Researcher: What is the target, and where is the site?

Modeller: It is a Micrococcales phage tail assembly chaperone protein (E, or 41 or 14), possibly a single domain. The site is mostly helical, mixing hydrophobic and charged side chains.

Researcher: The target sequence is: MTTSTPAKKTMGPKRKGKKQYAQVTFPFEGFEGDFTLPKISTIPIGILAGLDEGEMAKFGKFLDEYAPGTSEAFLDLDSDELGDFMKAWSEAGGDNTPKSSN

The binder, a nanobody numbered sequentially along its chain, starts as: QVQLVESGGGLVQAGGSLTLSCVASGRTSSLLKMGWFRQAPGKEREFVAAINLPLDIPNYADSVKGRFTISRDDAKNTVYLQMNSLKPEETAVYYCAAYKDFGIPLTASKAKYWGQGTQVTVSS

Predicted starting complex, target first:
Amino acid sequence: MTTSTPAKKTMGPKRKGKKQYAQVTFPFEGFEGDFTLPKISTIPIGILAGLDEGEMAKFGKFLDEYAPGTSEAFLDLDSDELGDFMKAWSEAGGDNTPKSSN
Amino acid sequence: QVQLVESGGGLVQAGGSLTLSCVASGRTSSLLKMGWFRQAPGKEREFVAAINLPLDIPNYADSVKGRFTISRDDAKNTVYLQMNSLKPEETAVYYCAAYKDFGIPLTASKAKYWGQGTQVTVSS
């Protein structure tokens, strides 16, 4: 009987259970129906960093899992719409706290 | 349709500090990033720092990390650049820039709006 030993990489901490994302719902001009998306403050920092870097396909995959039905509409936004969209999304989450600075 | 106005430039001794401000006006809700470039005489405009407005993610040029801090006040549509431990080679005109797209690196060619610039002079 042969057993394989797993690679010796040490296992780090893991999130317990499936992460839950508070959802926000908002309309956006030019689209039928409302967007329902995770509240920005709940999105993993690695996903937000990818969005900041312009990794739109990676962000679309996140949406397919945690906001089913929104990725096509998000990826259909043009560059003139994206700023207004991000503002509507942030405001729907009720974030009235000023952004921090270093 | 978006105007950027810088202020806070001036003369400072090497090792000193200065805070630059950039006020955005007009249709500012479309802006995704705001930041700073600088141009020394005879040199090309170079990136200094920027902040992703909706995600609150800053980016810095390697040459200024740890000494410069970008911040913002959304209620005033204003972005600040705190510059500490200034060096004579940082003498330049500092320009505010604004972007309507995500993406890194933040290049001058991708900026949609520019301010008129504010002079910073660091004396030895």

How are substitutions judged?

Modeller: Structures are predicted and effects inferred from a computed interface score, so nothing is measured. Each step is compared with the parent sequence, the best design so far, and only improvements carry forward.

Researcher: In the binder's CDR3, F102 lies against target L51, D52, M56, L82 and M86, while G103 shares a backbone hydrogen bond with target D52. What does F102W/G103K do?

Modeller: It ranks lower. W102 keeps those contacts and hydrogen-bonds to target L51's backbone, but K103 makes no lasting contact, the pose shifts, and CDR1 loses contacts. Either substitution could be responsible.

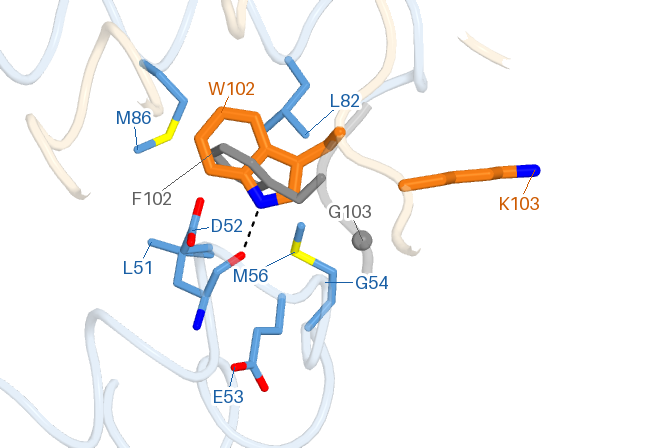
F102W/G103K near target L51, D52, M56, L82 and M86, with old side chains gray, new ones orange and target residues blue. These views use one predicted model apiece and draw its polar contacts as dashes; a bond that most other predictions lack is treated as absent in the text.

Researcher: In CDR2, L53 has no stable contact and N59 hydrogen-bonds to target D52. What about L53V/N59L?

Modeller: Predicted affinity decreases sharply, and no reliable pose emerges. Leucine's side chain cannot make that hydrogen bond, though L53V may also contribute.

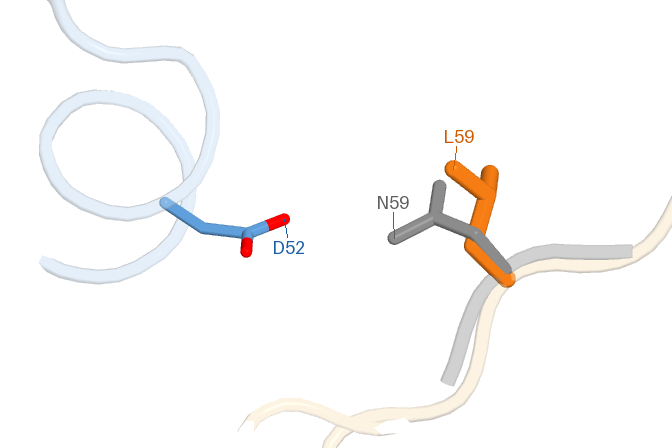
N59L beside target D52, with the variant overlaid on the earlier pose.

Researcher: S30 in CDR1 only grazes target G83 and D84. How does S30L fare?

Modeller: It is a far poorer predicted binder. Leucine just brushes target D80. Binder L55 gains target I40, but G103 and I104 lose their contacts with target D52 and E53, suggesting the added bulk unsettles CDR3.

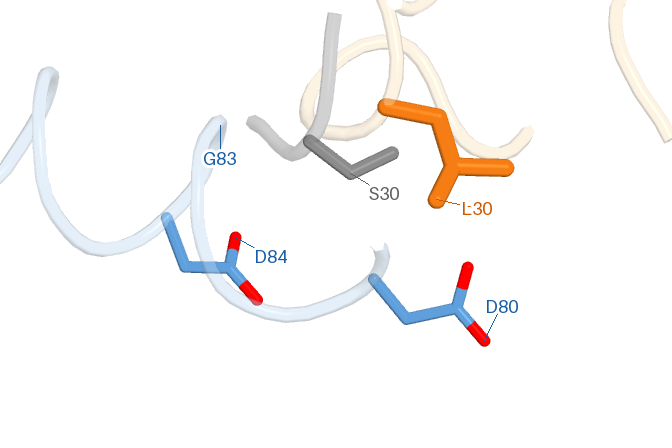
S30L near target D80, G83 and D84.

Researcher: And F102V, where the ring spans target L51, D52, M56, L82 and M86?

Modeller: It ranks far lower. Valine retains only target L82 and M86, and the pose moves, adding contacts for binder L55 while CDR1 loses some. Valine is probably too small for this patch.

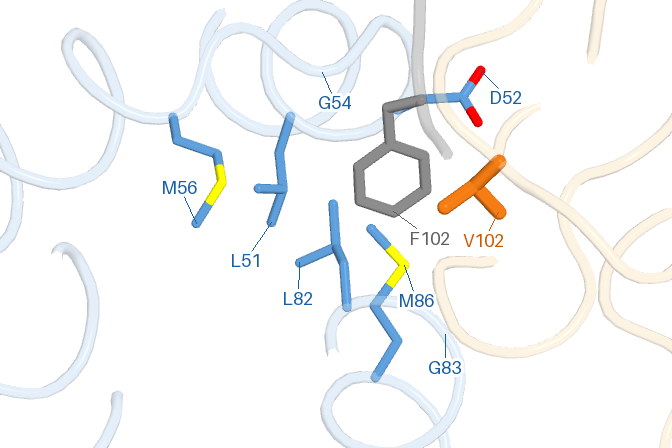
F102V among target L51, D52, M56, L82 and M86.

Researcher: Binder N52 in CDR2 rests against target D52 and hydrogen-bonds to it. What happens with N52Q?

Modeller: It is predicted to bind far worse and cannot be placed with confidence. Glutamine keeps the amide but adds a carbon, so reach seems to matter.

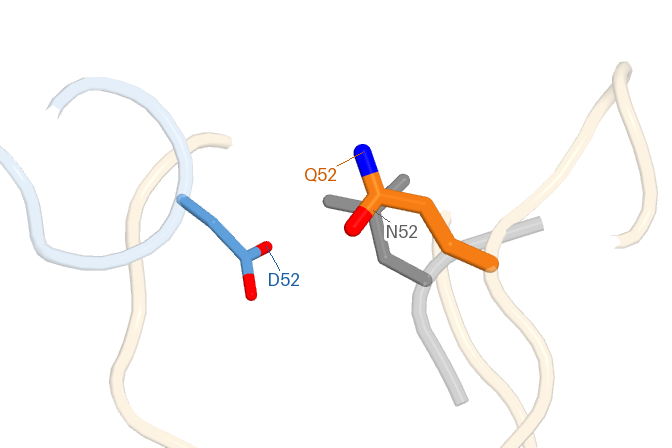
Binder N52Q beside target D52.

Researcher: I104 in CDR3 leans on target E53. What does I104N change?

Modeller: The ranking is about level. Asparagine hardly reaches target E53, suggesting that isoleucine's packing adds little. The parent sequence stays.

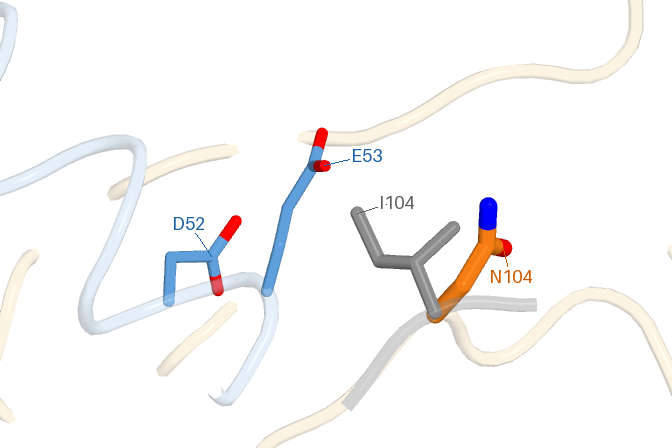
I104N near target D52 and E53.

Researcher: P54 in CDR2 contacts target M86, and I104 still contacts target E53. What about P54Y/I104K?

Modeller: Predicted affinity increases, making this the parent sequence. Y54 lies against target M86 and K87, while K104 packs against target E53 and forms a salt bridge with it. Broader packing and charge pairing could both help, but neither is isolated.

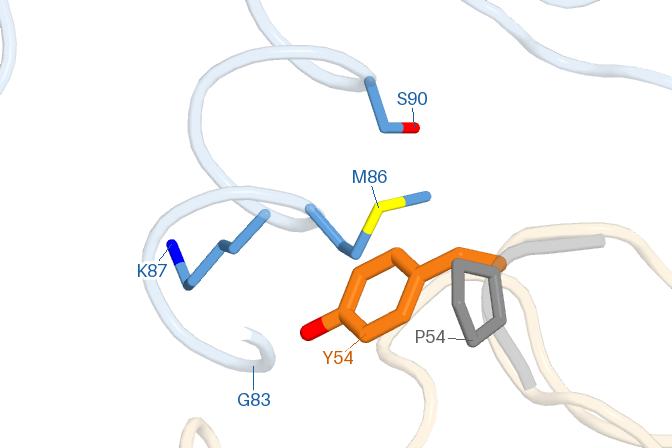
P54Y near target G83, M86, K87 and S90.

Researcher: How about F102R, at the largely hydrophobic patch around target L51, M56, L82 and M86?

Modeller: It is far inferior by the score. Arginine holds only target M56 and L82, and its charge is probably costly to bury there.

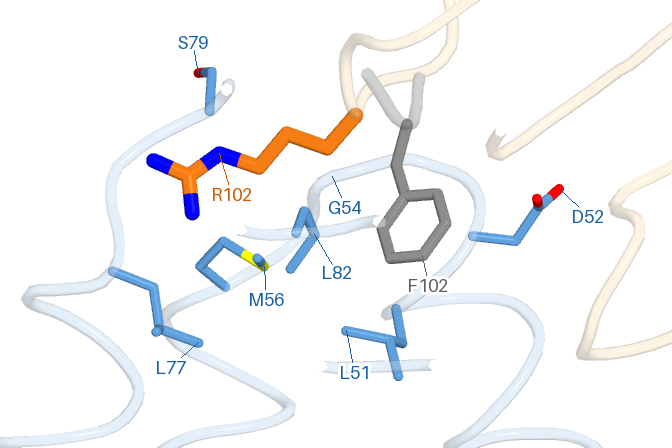
F102R among target L51, D52, M56 and L82.

Researcher: Binder D56 in CDR2 has no persistent contact in this parent sequence. What does D56G do?

Modeller: Predicted affinity is essentially unchanged, so D56 stays. Glycine finds no partner either, consistent with a side chain that contributes little.

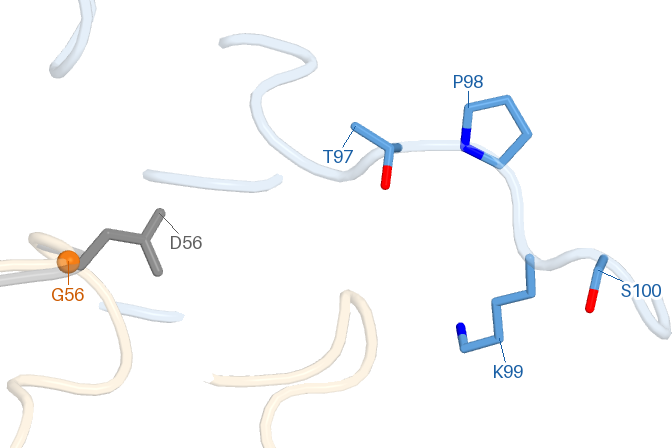
D56G near target T97, P98, K99 and S100.

Researcher: Binder S30 still skims target G83 and D84. What does S30L do in this background?

Modeller: It ranks higher and joins the parent sequence. The pose shifts, and leucine now packs against target D80. Only P54Y/I104K distinguishes this from the earlier attempt, so that pair apparently lets the binder accommodate leucine.

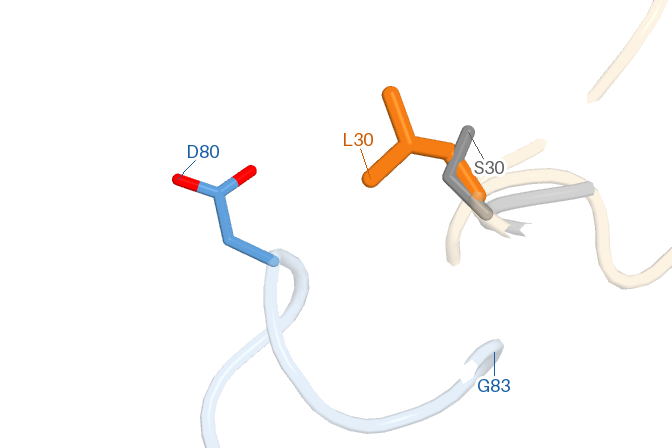
S30L near target D80 and G83.

Researcher: And G103N, where glycine bonds backbone to backbone with target D52?

Modeller: The variant is predicted to bind worse. That bond survives, but binder L30 loses target D80. Perhaps glycine permits a loop shape that a side chain strains.

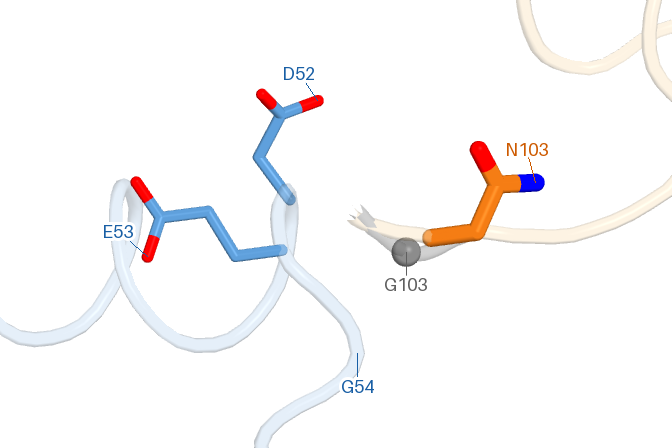
G103N beside target D52, E53 and G54.

Researcher: Binder Y54 sits against target M86 and K87. How does Y54W compare?

Modeller: It ranks much lower. Tryptophan keeps both contacts, yet binder L32 loses target M86 and binder L55 loses target L51. The larger ring may displace its neighbours.

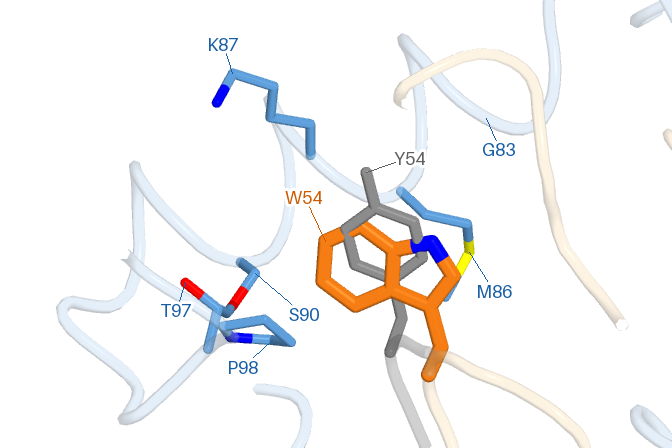
Y54W near target M86, K87, S90 and P98.

Researcher: Y54H/F102K changes the rings touching target M86 and K87 and the patch around target L51, M56 and L82. What follows?

Modeller: A large decrease in predicted affinity, with no dependable pose. Lysine plausibly suits that patch as poorly as arginine, but histidine's share cannot be separated.

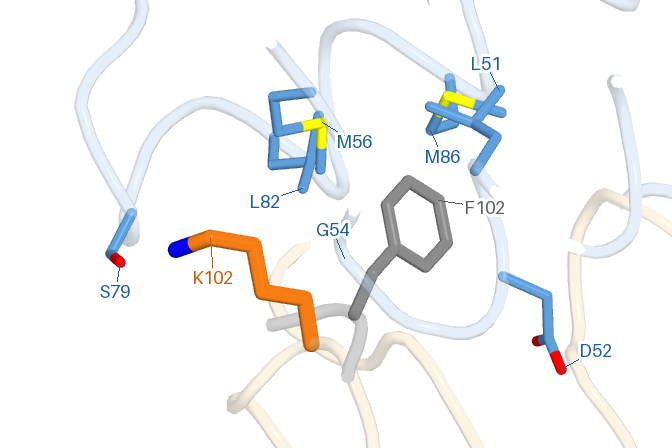
F102K among target L51, D52, M56, L82 and M86.

Researcher: What about N52R, replacing the asparagine that hydrogen-bonds to target D52?

Modeller: It is a much poorer predicted binder, and its placement is uncertain. Despite its complementary charge, arginine may, like glutamine, be too long.

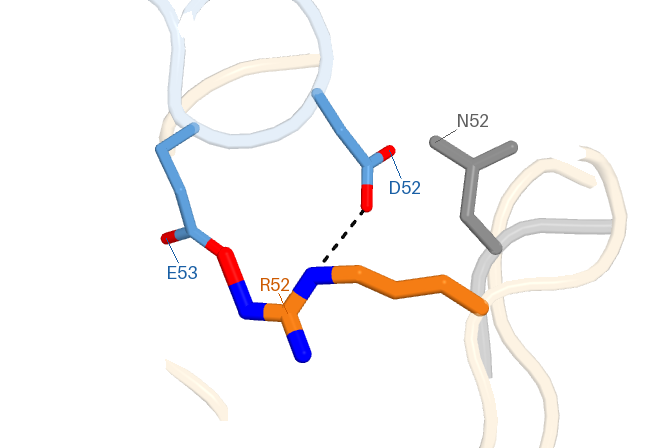
Binder N52R near target D52 and E53.

Researcher: L106 in CDR3 has no consistent target contact. How does L106Q fare?

Modeller: It is superior by the score and is carried forward. Glutamine makes no stable contact either, although binder L55 gains target M86. Any effect seems indirect, and the contacts do not establish its cause.

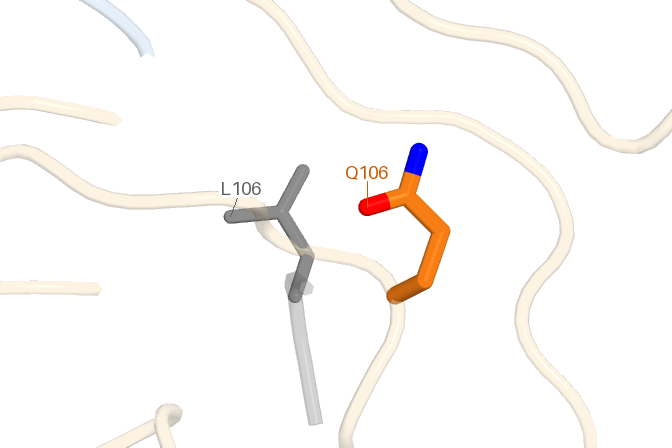
L106Q, with no target residue close enough to draw.

Researcher: And G103L, at the backbone hydrogen bond to target D52?

Modeller: It is predicted to bind far worse. The bond disappears, leucine merely brushes target D52 and E53, and binder L55 loses target M86. Together with the asparagine and lysine variants, this suggests the loop needs glycine's small size or flexibility.

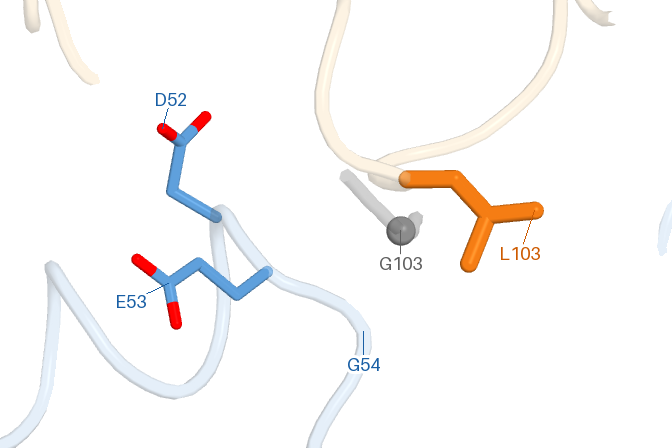
G103L beside target D52, E53 and G54.

Researcher: Which design is best overall?

Modeller: S30L/P54Y/I104K/L106Q, which ranks far higher than the start and has a confidently predicted interface. Its sequence is: QVQLVESGGGLVQAGGSLTLSCVASGRTSLLLKMGWFRQAPGKEREFVAAINLYLDIPNYADSVKGRFTISRDDAKNTVYLQMNSLKPEETAVYYCAAYKDFGKPQTASKAKYWGQGTQVTVSS

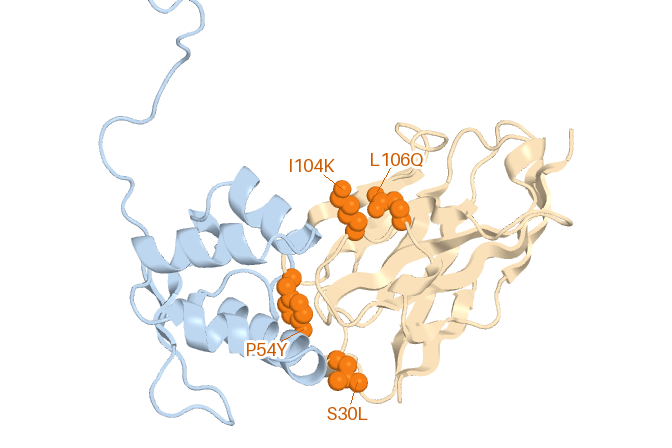
The final complex, with the target pale blue, the binder pale orange and the substituted side chains as orange spheres.

Researcher: What does this target want from a binder?

Modeller: The predictions favor phenylalanine at binder position 102, covering target L51, M56, L82 and M86, beside a polar network around target D52. That network uses a salt bridge from binder K33, the short amide of N52 and the backbone of G103. Binder L32, L55 and I57 add hydrophobic packing, while K100 pairs with target D80 and S29 hydrogen-bonds to target D84.

They also favor binder Y54 against target M86 and K87 together with K104 beside target E53, although that salt bridge is absent from the final model. Binder L30 helps only once this pair is present, and polar Q106 helps without a steady contact.

They disfavor small or charged replacements at binder position 102, longer side chains at 52, tryptophan at 54, replacing glycine at 103, and the combination L53V/N59L.